# Reshaping a nanobody's interface with a WYL domain-containing protein

The target was a WYL domain-containing protein, possibly a single domain of it. Its modelled binding site spanned strands bearing aromatic and charged side chains, loops rich in serine and proline, and an arginine from a helix.

Target sequence: MNETEIRRAIQNKLIVEFTYSNHLRVVEPHVLGVCNGSKQILGYQVAGQSSSGGLPEWRRFDLARMSNFRVTTETFPGRRPFPSGQHSPWDQELEIVPA

Starting nanobody: EVQLVESGGGLVQPGGSLRLSCAASGFTFSSYYMYWVRQAPGKGLEWVSEISRNGGSTKYPQSVRGRFTISRDNAKNTLYLQMNSLRPEDTAVYYCAKIGFDDDPDGAQALRLVRGQGTLVTVSS

Predicted complex (target, then binder):
């Protein structure tokens, strides 16, 4: 579990990579939060794979289901116009990408 | 079935005011952040306002801050947008919206915007 590294990536606008449901995910991490007792991120998946085939796309990922997590050195610009990573319900917002 | 029905749009002169309403049904309204978004002719969708579940937190982009006020009445399942000091650039179709997530076969939920049919606001002299 890499919550500290996820917070660092969000704060510094760094792309993250991880495996999720056997797919490589290349993701802009925008929000870290708690929903229904689980820590999750809202991320903009820009590369890798998904079963739906749709990229780029906003996705929620449970932290507990991530493997091979790493923070890359590649930056992204920050918040996107809409949705901006604040647009989903959270029980608790722990970190949100700076403007 | 989720339904969001906007009303209150119309033609108004610059400097005028309008109040938009959105009747919500088919979901637990009080459990969702709610949004107003708009689409000007030939443009993409623009976020206009956000309100928290109980109405205690509101957010606006700079283009409307100080002129527009979002509010909600959870007992009536109704969302509102008070628009004051209207300008020609506010001309758009205004949509009431919520955010949902579609289940994805691989377990990562895709974000989905759910909106109504919209109500047209025209600001013209």
């Amino acid at each position: 579990m890499n919550e500290t590294e996820i917070r660092r990536a969000i704060q510094n606008k760094l792309i993250v990579e991880f495996t999720y449901s056997n797919h490589l995910r290349v993701v802009e991490p925008h929000v870290l939060g708690v929903c229904n007792g689980s820590k999750q991120i809202l991320g903009y998946q820009v590369a890798g794979q998904s079963s739906s085939g749709g990229l780029p796309e906003w996705r929620r990922f449970d932290l507990a289901r991530m493997s091979n997590f790493r923070v890359t050195t590649e930056t992204f610009p920050g918040r996107r116009p809409f949705p901006s990573g604040q647009h989903s319900p959270w029980d608790q917002e722990l970190e949100i990408v700076p403007a | 079935e989720v339904q969001l029905v906007e009303s209150g749009g119309g033609l108004v002169q610059p400097g005028g005011s309008l109040r938009l309403s959105c009747a919500a049904s088919g979901f637990t309204f009080s459990s969702y952040y709610m949004y107003w978004v708009r689409q000007a002719p030939g443009k993409g969708l623009e976020w206009v306002s956000e309100i928290s579940r109980n109405g205690g937190s509101t957010k606006y982009p700079q283009s409307v801050r100080g002129r527009f006020t979002i509010s909600r009445d959870n007992a009536k399942n109704t969302l509102y947008l008070q628009m004051n000091s209207l300008r020609p650039e506010d001309t758009a179709v205004y949509y009431c919206a919520k955010i949902g997530f579609d289940d994805d076969p691989d377990g990562a939920q895709a974000l989905r915007l759910v909106r109504g049919q919209g109500t047209l606001v025209t600001v013209s002299s």

All structures and binding outcomes here were predictions, untested by experiment. Residues are numbered sequentially along each chain, not by an antibody scheme. Each mutant was built on the best binder so far, called the baseline, and compared with it. The first baseline was the starting nanobody, which could not be placed reliably on the target.

## 1. Binder positions 35, 106, 107 and 111

With phenylalanine in place of Tyr35, glutamine in place of Asp106, leucine in place of Gly107 and alanine in place of Leu111, predicted binding was reduced. The first mutation lay in CDR1 and the others in CDR3. Neither design had a dependable pose, so contacts could not explain the loss. The mutations were dropped.

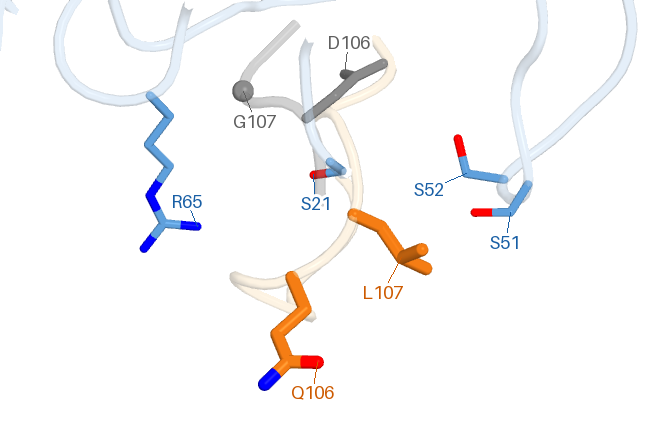
Glutamine in place of Asp106 and leucine in place of Gly107, with the old binder overlaid on the new pose, showing old side chains in gray, new ones in orange and target Ser21, Ser51, Ser52 and Arg65 in blue. Each close-up shows one of several predicted models, with close polar atoms joined by dashes; some don't hold up in repeat predictions, and the text doesn't count them.

## 2. Binder positions 53, 104, 106 and 109

With alanine in place of Arg53, glutamine in place of Asp104, valine in place of Asp106 and tyrosine in place of Gln109, computed binding was weaker than the baseline's. The set removed charges from CDR2 and CDR3, but the pose remained uncertain and no single mutation could be blamed. The baseline stood.

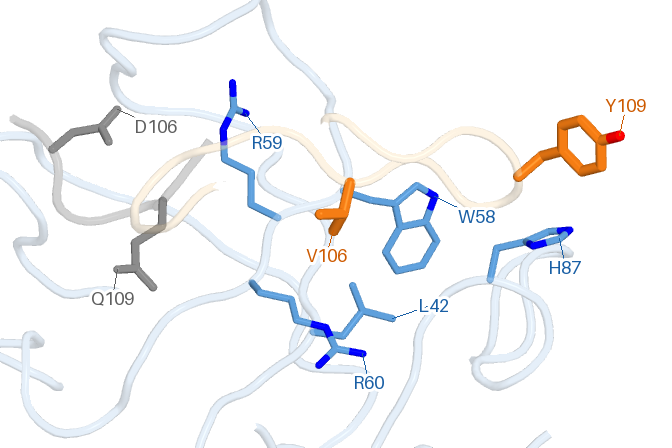
Valine in place of Asp106 and tyrosine in place of Gln109 near target Trp58, Arg59 and Arg60, with the old binder overlaid on the new pose.

## 3. Binder position 101

With tryptophan in place of Phe101, the binder was predicted to hold the target about as tightly as the baseline did. The larger CDR3 ring could not be judged by its contacts, because neither design was confidently positioned. Phenylalanine stayed.

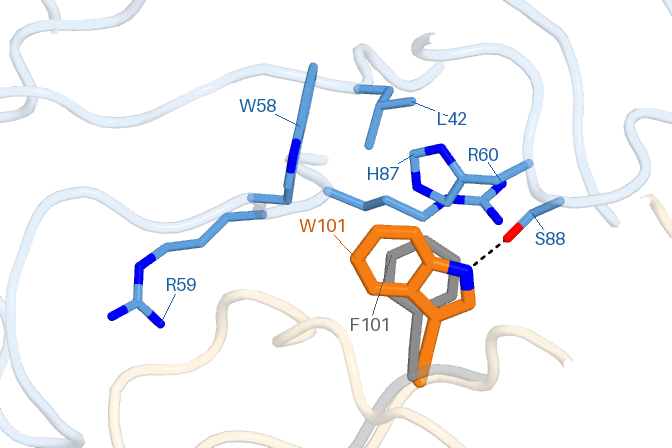
Tryptophan in place of Phe101, beside target Leu42, Trp58, Arg60 and His87.

## 4. Binder position 108

The mutant with tryptophan in place of Ala108 had a lower predicted affinity than the baseline. So much added bulk may have been hard to fit into this part of CDR3, though no trustworthy pose supported that inference. Alanine was retained.

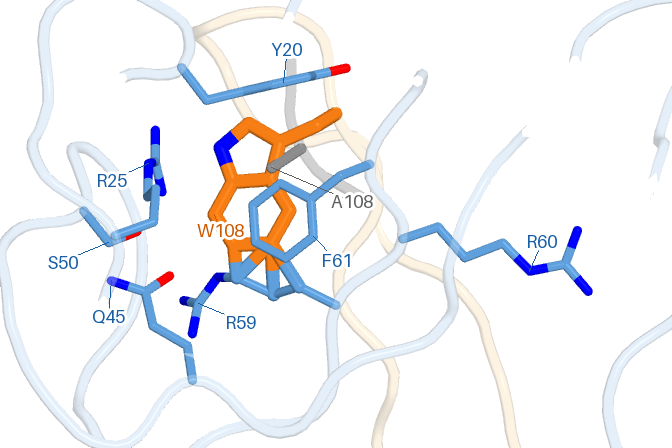
Tryptophan in place of Ala108, with target Tyr20, Arg25, Arg59 and Phe61.

## 5. Binder position 104

For this binder, glutamate in place of Asp104 helped predicted binding. A credible pose emerged, in which this CDR3 glutamate hydrogen-bonded to target Ser52, lay against target Arg59 and formed a salt bridge with it.

Glutamate carries the same charge as aspartate on a side chain one methylene longer, so the extra reach probably let it meet these partners. The mutant became the baseline.

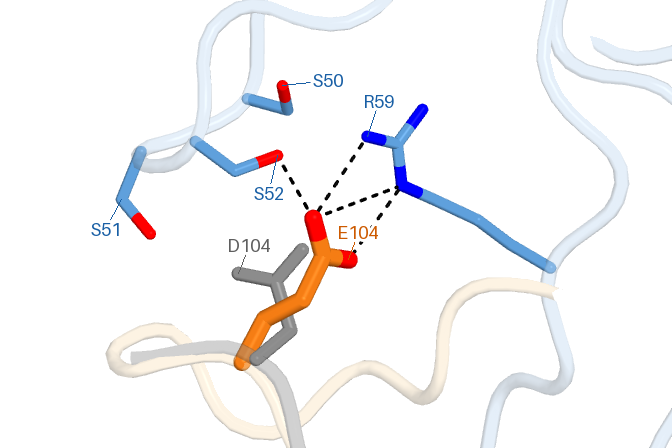
Glutamate in place of Asp104, with target Ser50, Ser51, Ser52 and Arg59.

## 6. Binder position 107

The binder bearing tryptophan in place of Gly107 was expected to stick to the target far worse than the baseline. This CDR3 glycine had only grazed target Tyr20 and Arg65, and the mutant no longer had a reliable pose. There may have been no room for an indole ring, or the loop may have needed glycine's backbone freedom. Glycine was kept.

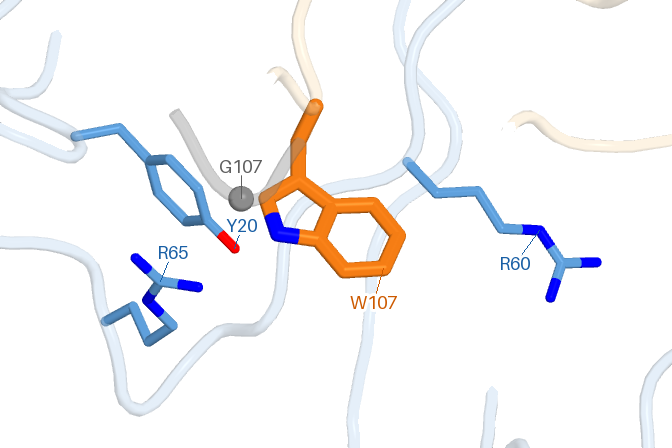
Tryptophan in place of Gly107, overlaid on the earlier design's pose near target Tyr20, Arg60 and Arg65.

## 7. Binder position 104

With glutamine in place of Glu104, modelled binding was greatly reduced. Glutamate had engaged target Ser52 and Arg59, whereas the mutant could not be positioned with confidence. Glutamine has similar length and can hydrogen-bond, but cannot form a salt bridge. Together with the aspartate result, this suggested that both charge and reach mattered. Glutamate remained.

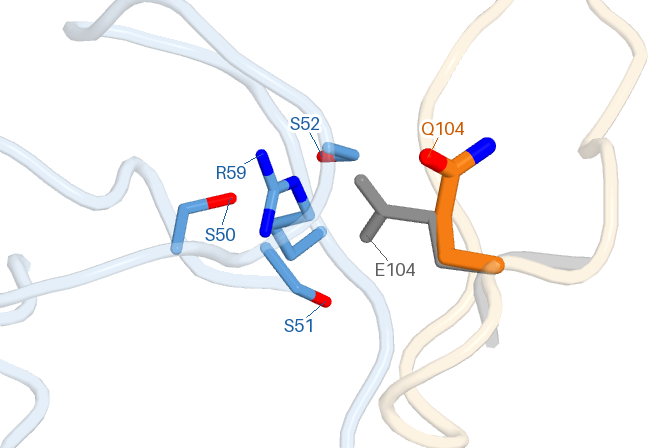
Glutamine in place of Glu104, beside target Ser50, Ser51, Ser52 and Arg59.

## 8. Binder position 53

With tyrosine in place of Arg53, predicted binding was about the same as the baseline's. The CDR2 arginine had merely brushed target Ser88, Pro89 and Trp90, and tyrosine made no lasting contact. There was apparently little to lose at this edge of the interface. The baseline was unchanged.

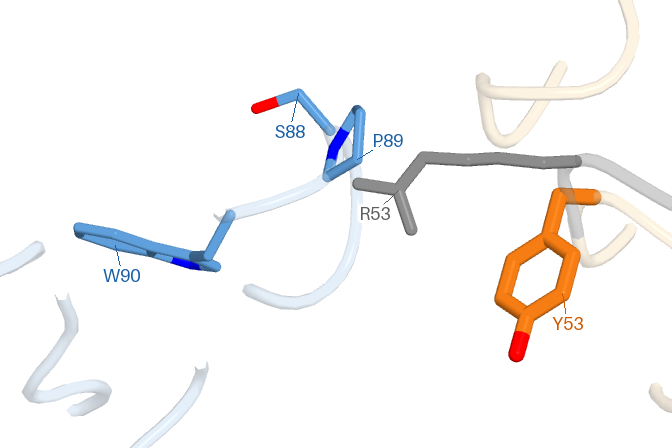
Tyrosine in place of Arg53, near target Ser88, Pro89 and Trp90.

## 9. Binder position 110

After proline was put in place of Ala110, the binder was predicted to hold the target far more loosely than the baseline did. This CDR3 alanine had only light contact with target Glu57, Trp58 and Arg59, yet replacing it left the pose uncertain. Proline restricts the backbone and lacks an amide hydrogen, so it may have kept CDR3 from lying along that target strand. It was discarded.

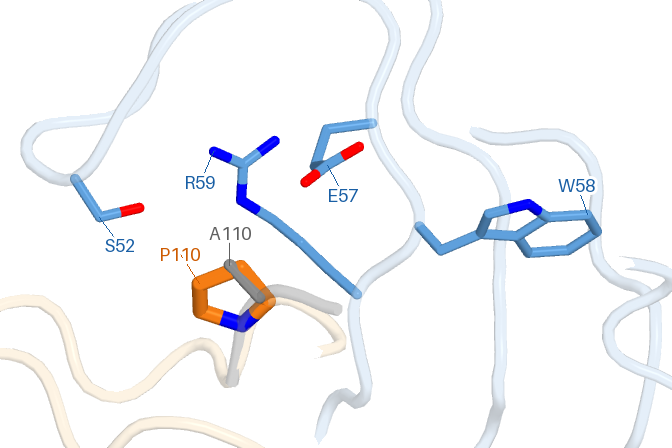
Proline in place of Ala110, with target Glu57, Trp58 and Arg59.

## 10. Binder positions 59 and 111

The mutant with valine in place of Lys59 and methionine in place of Leu111 had a higher computed affinity than the baseline. In CDR2, lysine had sat near another positive charge, target Arg79. Valine instead rested against target Phe82, plausibly exchanging repulsion for nonpolar contact.

In CDR3, methionine preserved leucine's backbone hydrogen bond and packing with target Trp58, while its other contact moved from target His87 to Pro83. Elsewhere, binder Tyr33 met target His87, binder Tyr35 met target Pro83, and binder Glu50 gained a hydrogen bond to the backbone of target Ser84. Both mutations were carried forward, although their contributions could not be separated.

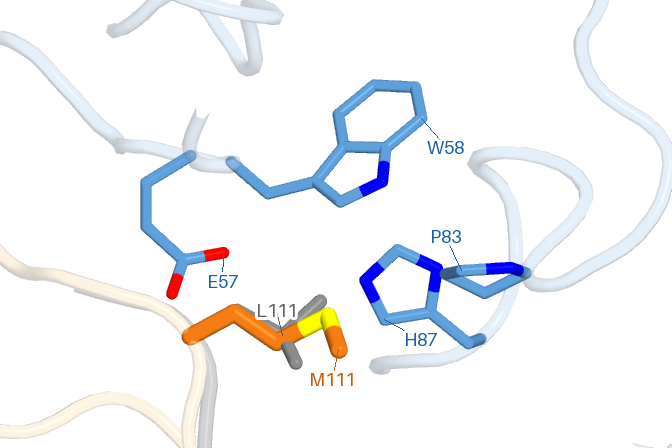
Methionine in place of Leu111, with target Glu57, Trp58, Pro83 and His87.

## 11. Binder position 101

For this binder, aspartate in place of Phe101 hindered predicted binding. The ring had nestled against target Leu42, Arg60 and His87, while aspartate found no stable partner. Binder Gln109 also lost its hydrogen bond to target Arg60. Despite the arginines nearby, this spot seemed to favor a broad ring over a small negative group. The mutation was dropped.

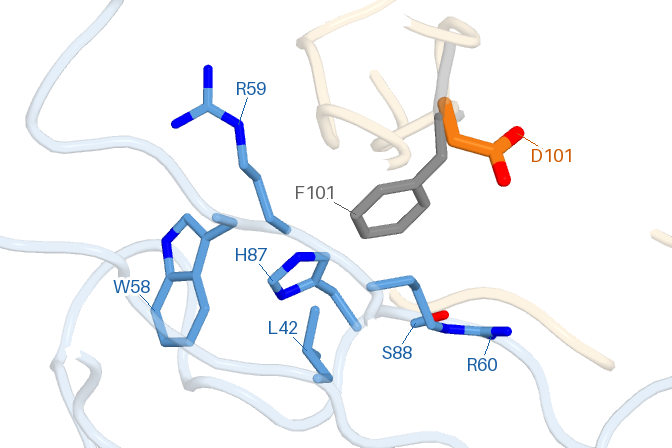
Aspartate in place of Phe101, near target Leu42, Arg60 and His87.

## 12. Binder positions 50, 53, 99 and 110

The binder bearing histidine in place of Glu50, tryptophan in place of Arg53, and glutamine in place of both Ile99 and Ala110 was expected to stick far worse than the baseline. In CDR2, Glu50 had touched target Phe82 and hydrogen-bonded to target Ser84, while Arg53 by then hydrogen-bonded to the backbone of target Ser88. In CDR3, Ile99 had leaned on target His87, and Ala110 had skimmed the target strand around Trp58.

The mutant had no dependable pose. Disturbing the Glu50 or Ile99 contacts was a plausible cause, but neither mutation was tested alone. The baseline stood.

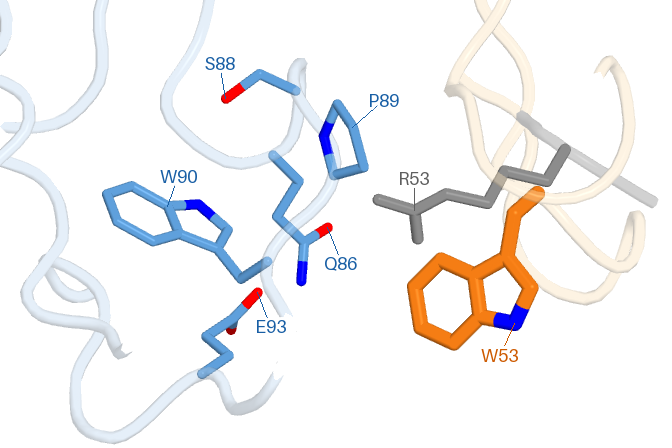
Tryptophan in place of Arg53, with target Gln86, Ser88, Pro89 and Trp90.

## 13. Binder positions 32, 53, 55 and 101

With aspartate in place of Tyr32, tyrosine in place of Arg53, serine in place of Gly55 and tryptophan in place of Phe101, predicted binding was enhanced. Position 32 in CDR1 gave up its contact with target Pro89, and position 53 lost its hydrogen bond to target Ser88. Position 55 in CDR2 had no persistent contact before or after.

Binder Trp101 kept phenylalanine's contacts with target Leu42, Arg60 and His87 and also reached target Trp58, Arg59 and Ser88. That wider coverage may have helped, but tryptophan alone had been neutral in the starting nanobody, so the gain could only be assigned to the set. All four mutations entered the baseline.

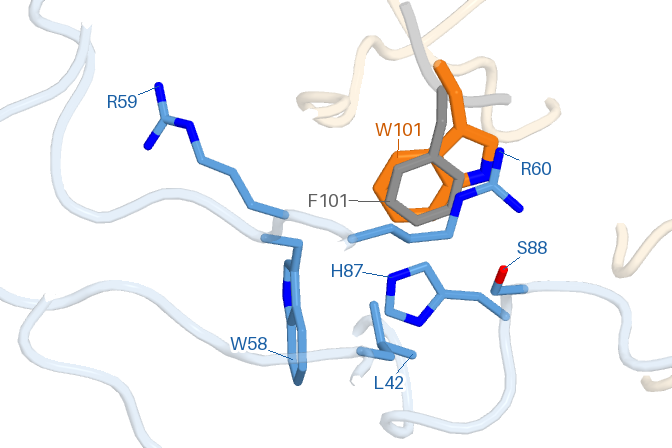
Tryptophan in place of Phe101, among target Leu42, Trp58, Arg59, Arg60, His87 and Ser88.

## 14. Binder position 106

With leucine in place of Asp106, modelled binding was weaker than the baseline's. This CDR3 aspartate had formed a salt bridge with target Arg25 and hydrogen bonds with target Ser51. Leucine lost these, though it still touched target His23 and Ser51 and added Ser50.

Its backbone kept a hydrogen bond to target Ser21 and switched another from target Arg65 to Arg25, while binder Gly107 took up bonding to Arg65. These adjustments apparently could not replace the carboxylate in such polar surroundings. Aspartate stayed.

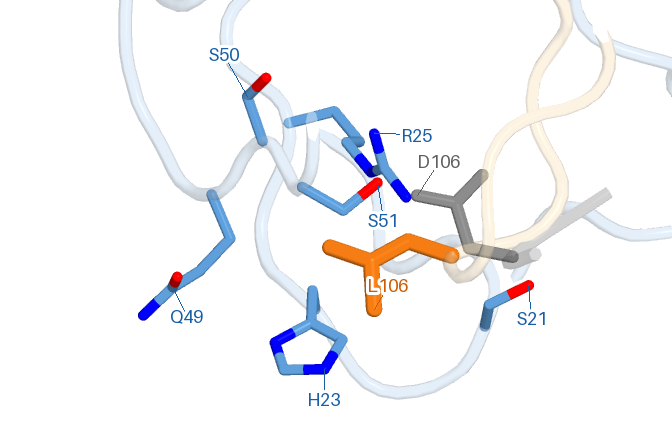
Leucine in place of Asp106, with target Ser21, His23, Arg25 and Ser51.

## 15. Binder position 110

After leucine was put in place of Ala110, the binder was predicted to hold on about as tightly as the baseline. Leucine kept alanine's contact with target Arg59 and added target Glu57, which binder Met111 also reached. The extra contact brought no clear benefit, so alanine was retained. Tolerance of leucine suggested that proline's earlier cost came from backbone effects rather than size.

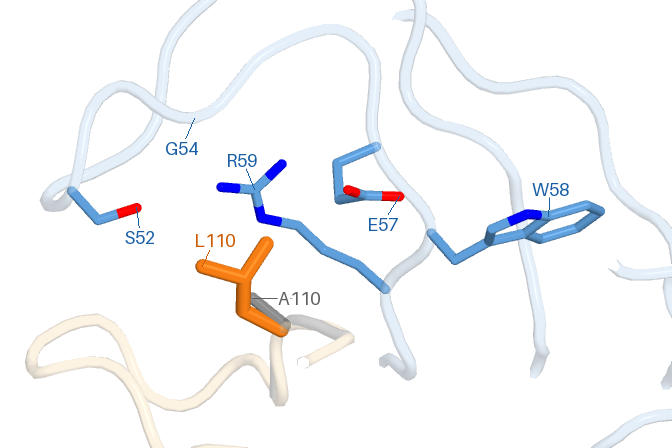
Leucine in place of Ala110, beside target Glu57, Trp58 and Arg59.

## 16. Binder position 101

The mutant with aspartate in place of Trp101 had a far lower predicted affinity than the baseline. Tryptophan's broad packing across target Leu42, Trp58 to Arg60, His87 and Ser88 vanished, and aspartate made no consistent contact.

The effects spread. Binder Tyr35 shifted from target Pro83 to Phe82, binder Trp47 left Pro83, and binder Glu50 left Phe82. A new salt bridge between binder Arg112 and target Glu57, and a backbone hydrogen bond from binder Gly107 to target Arg65, did not compensate. Tryptophan was kept.

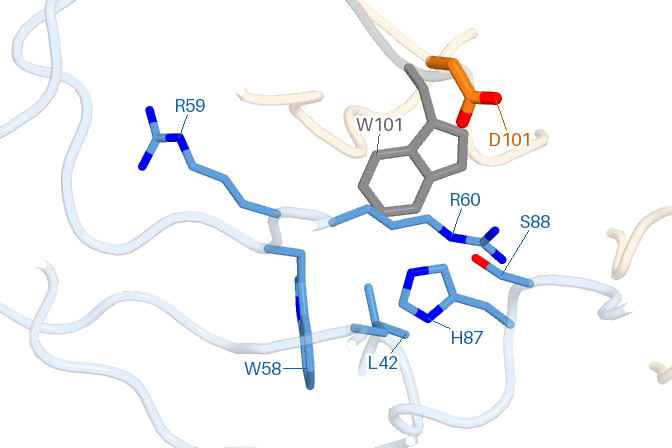
Aspartate in place of Trp101, with target Leu42, Trp58, Arg60 and His87.

## What this target wants from a binder

Mutant 13 was the best design overall, with far better predicted binding than the start and an interface modelled with moderate confidence. Its new residues were Asp32, Tyr53, Ser55, Val59, Trp101, Glu104 and Met111.

Final nanobody: EVQLVESGGGLVQPGGSLRLSCAASGFTFSSDYMYWVRQAPGKGLEWVSEISYNSGSTVYPQSVRGRFTISRDNAKNTLYLQMNSLRPEDTAVYYCAKIGWDDEPDGAQAMRLVRGQGTLVTVSS

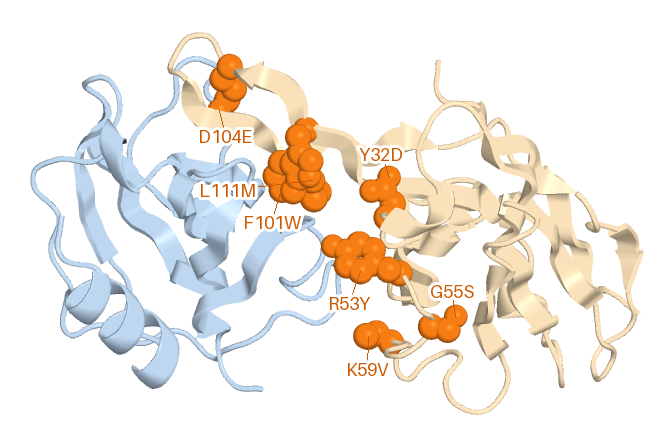
The whole final complex, with the target in pale blue, the binder in pale orange and side chains that differ from the start as orange spheres.

The predictions favored an interface carried mainly by CDR3. Binder position 101 called for a large aromatic ring against target Leu42, Arg60 and His87. Acids were favored where they met specific partners: binder Glu104 with target Arg59 and Ser52, and binder Asp106 with target Arg25 and Ser51. Binder Gln109 and Met111 paired backbone to backbone with target Arg60 and Trp58, and either alanine or leucine fitted between them.

A second patch gripped the target loop from Phe82 to His87. Here the models placed the binder's aromatic and nonpolar Tyr33, Tyr35, Trp47, Val59, Pro61 and Ile99, with Glu50 hydrogen-bonding to target Ser84. None of these positions was varied alone, so their individual needs were less certain.

In the binder, the predictions argued against aspartate at 101, a shorter or uncharged side chain at 104, leucine at 106, tryptophan's bulk at 107 or 108, and proline at 110.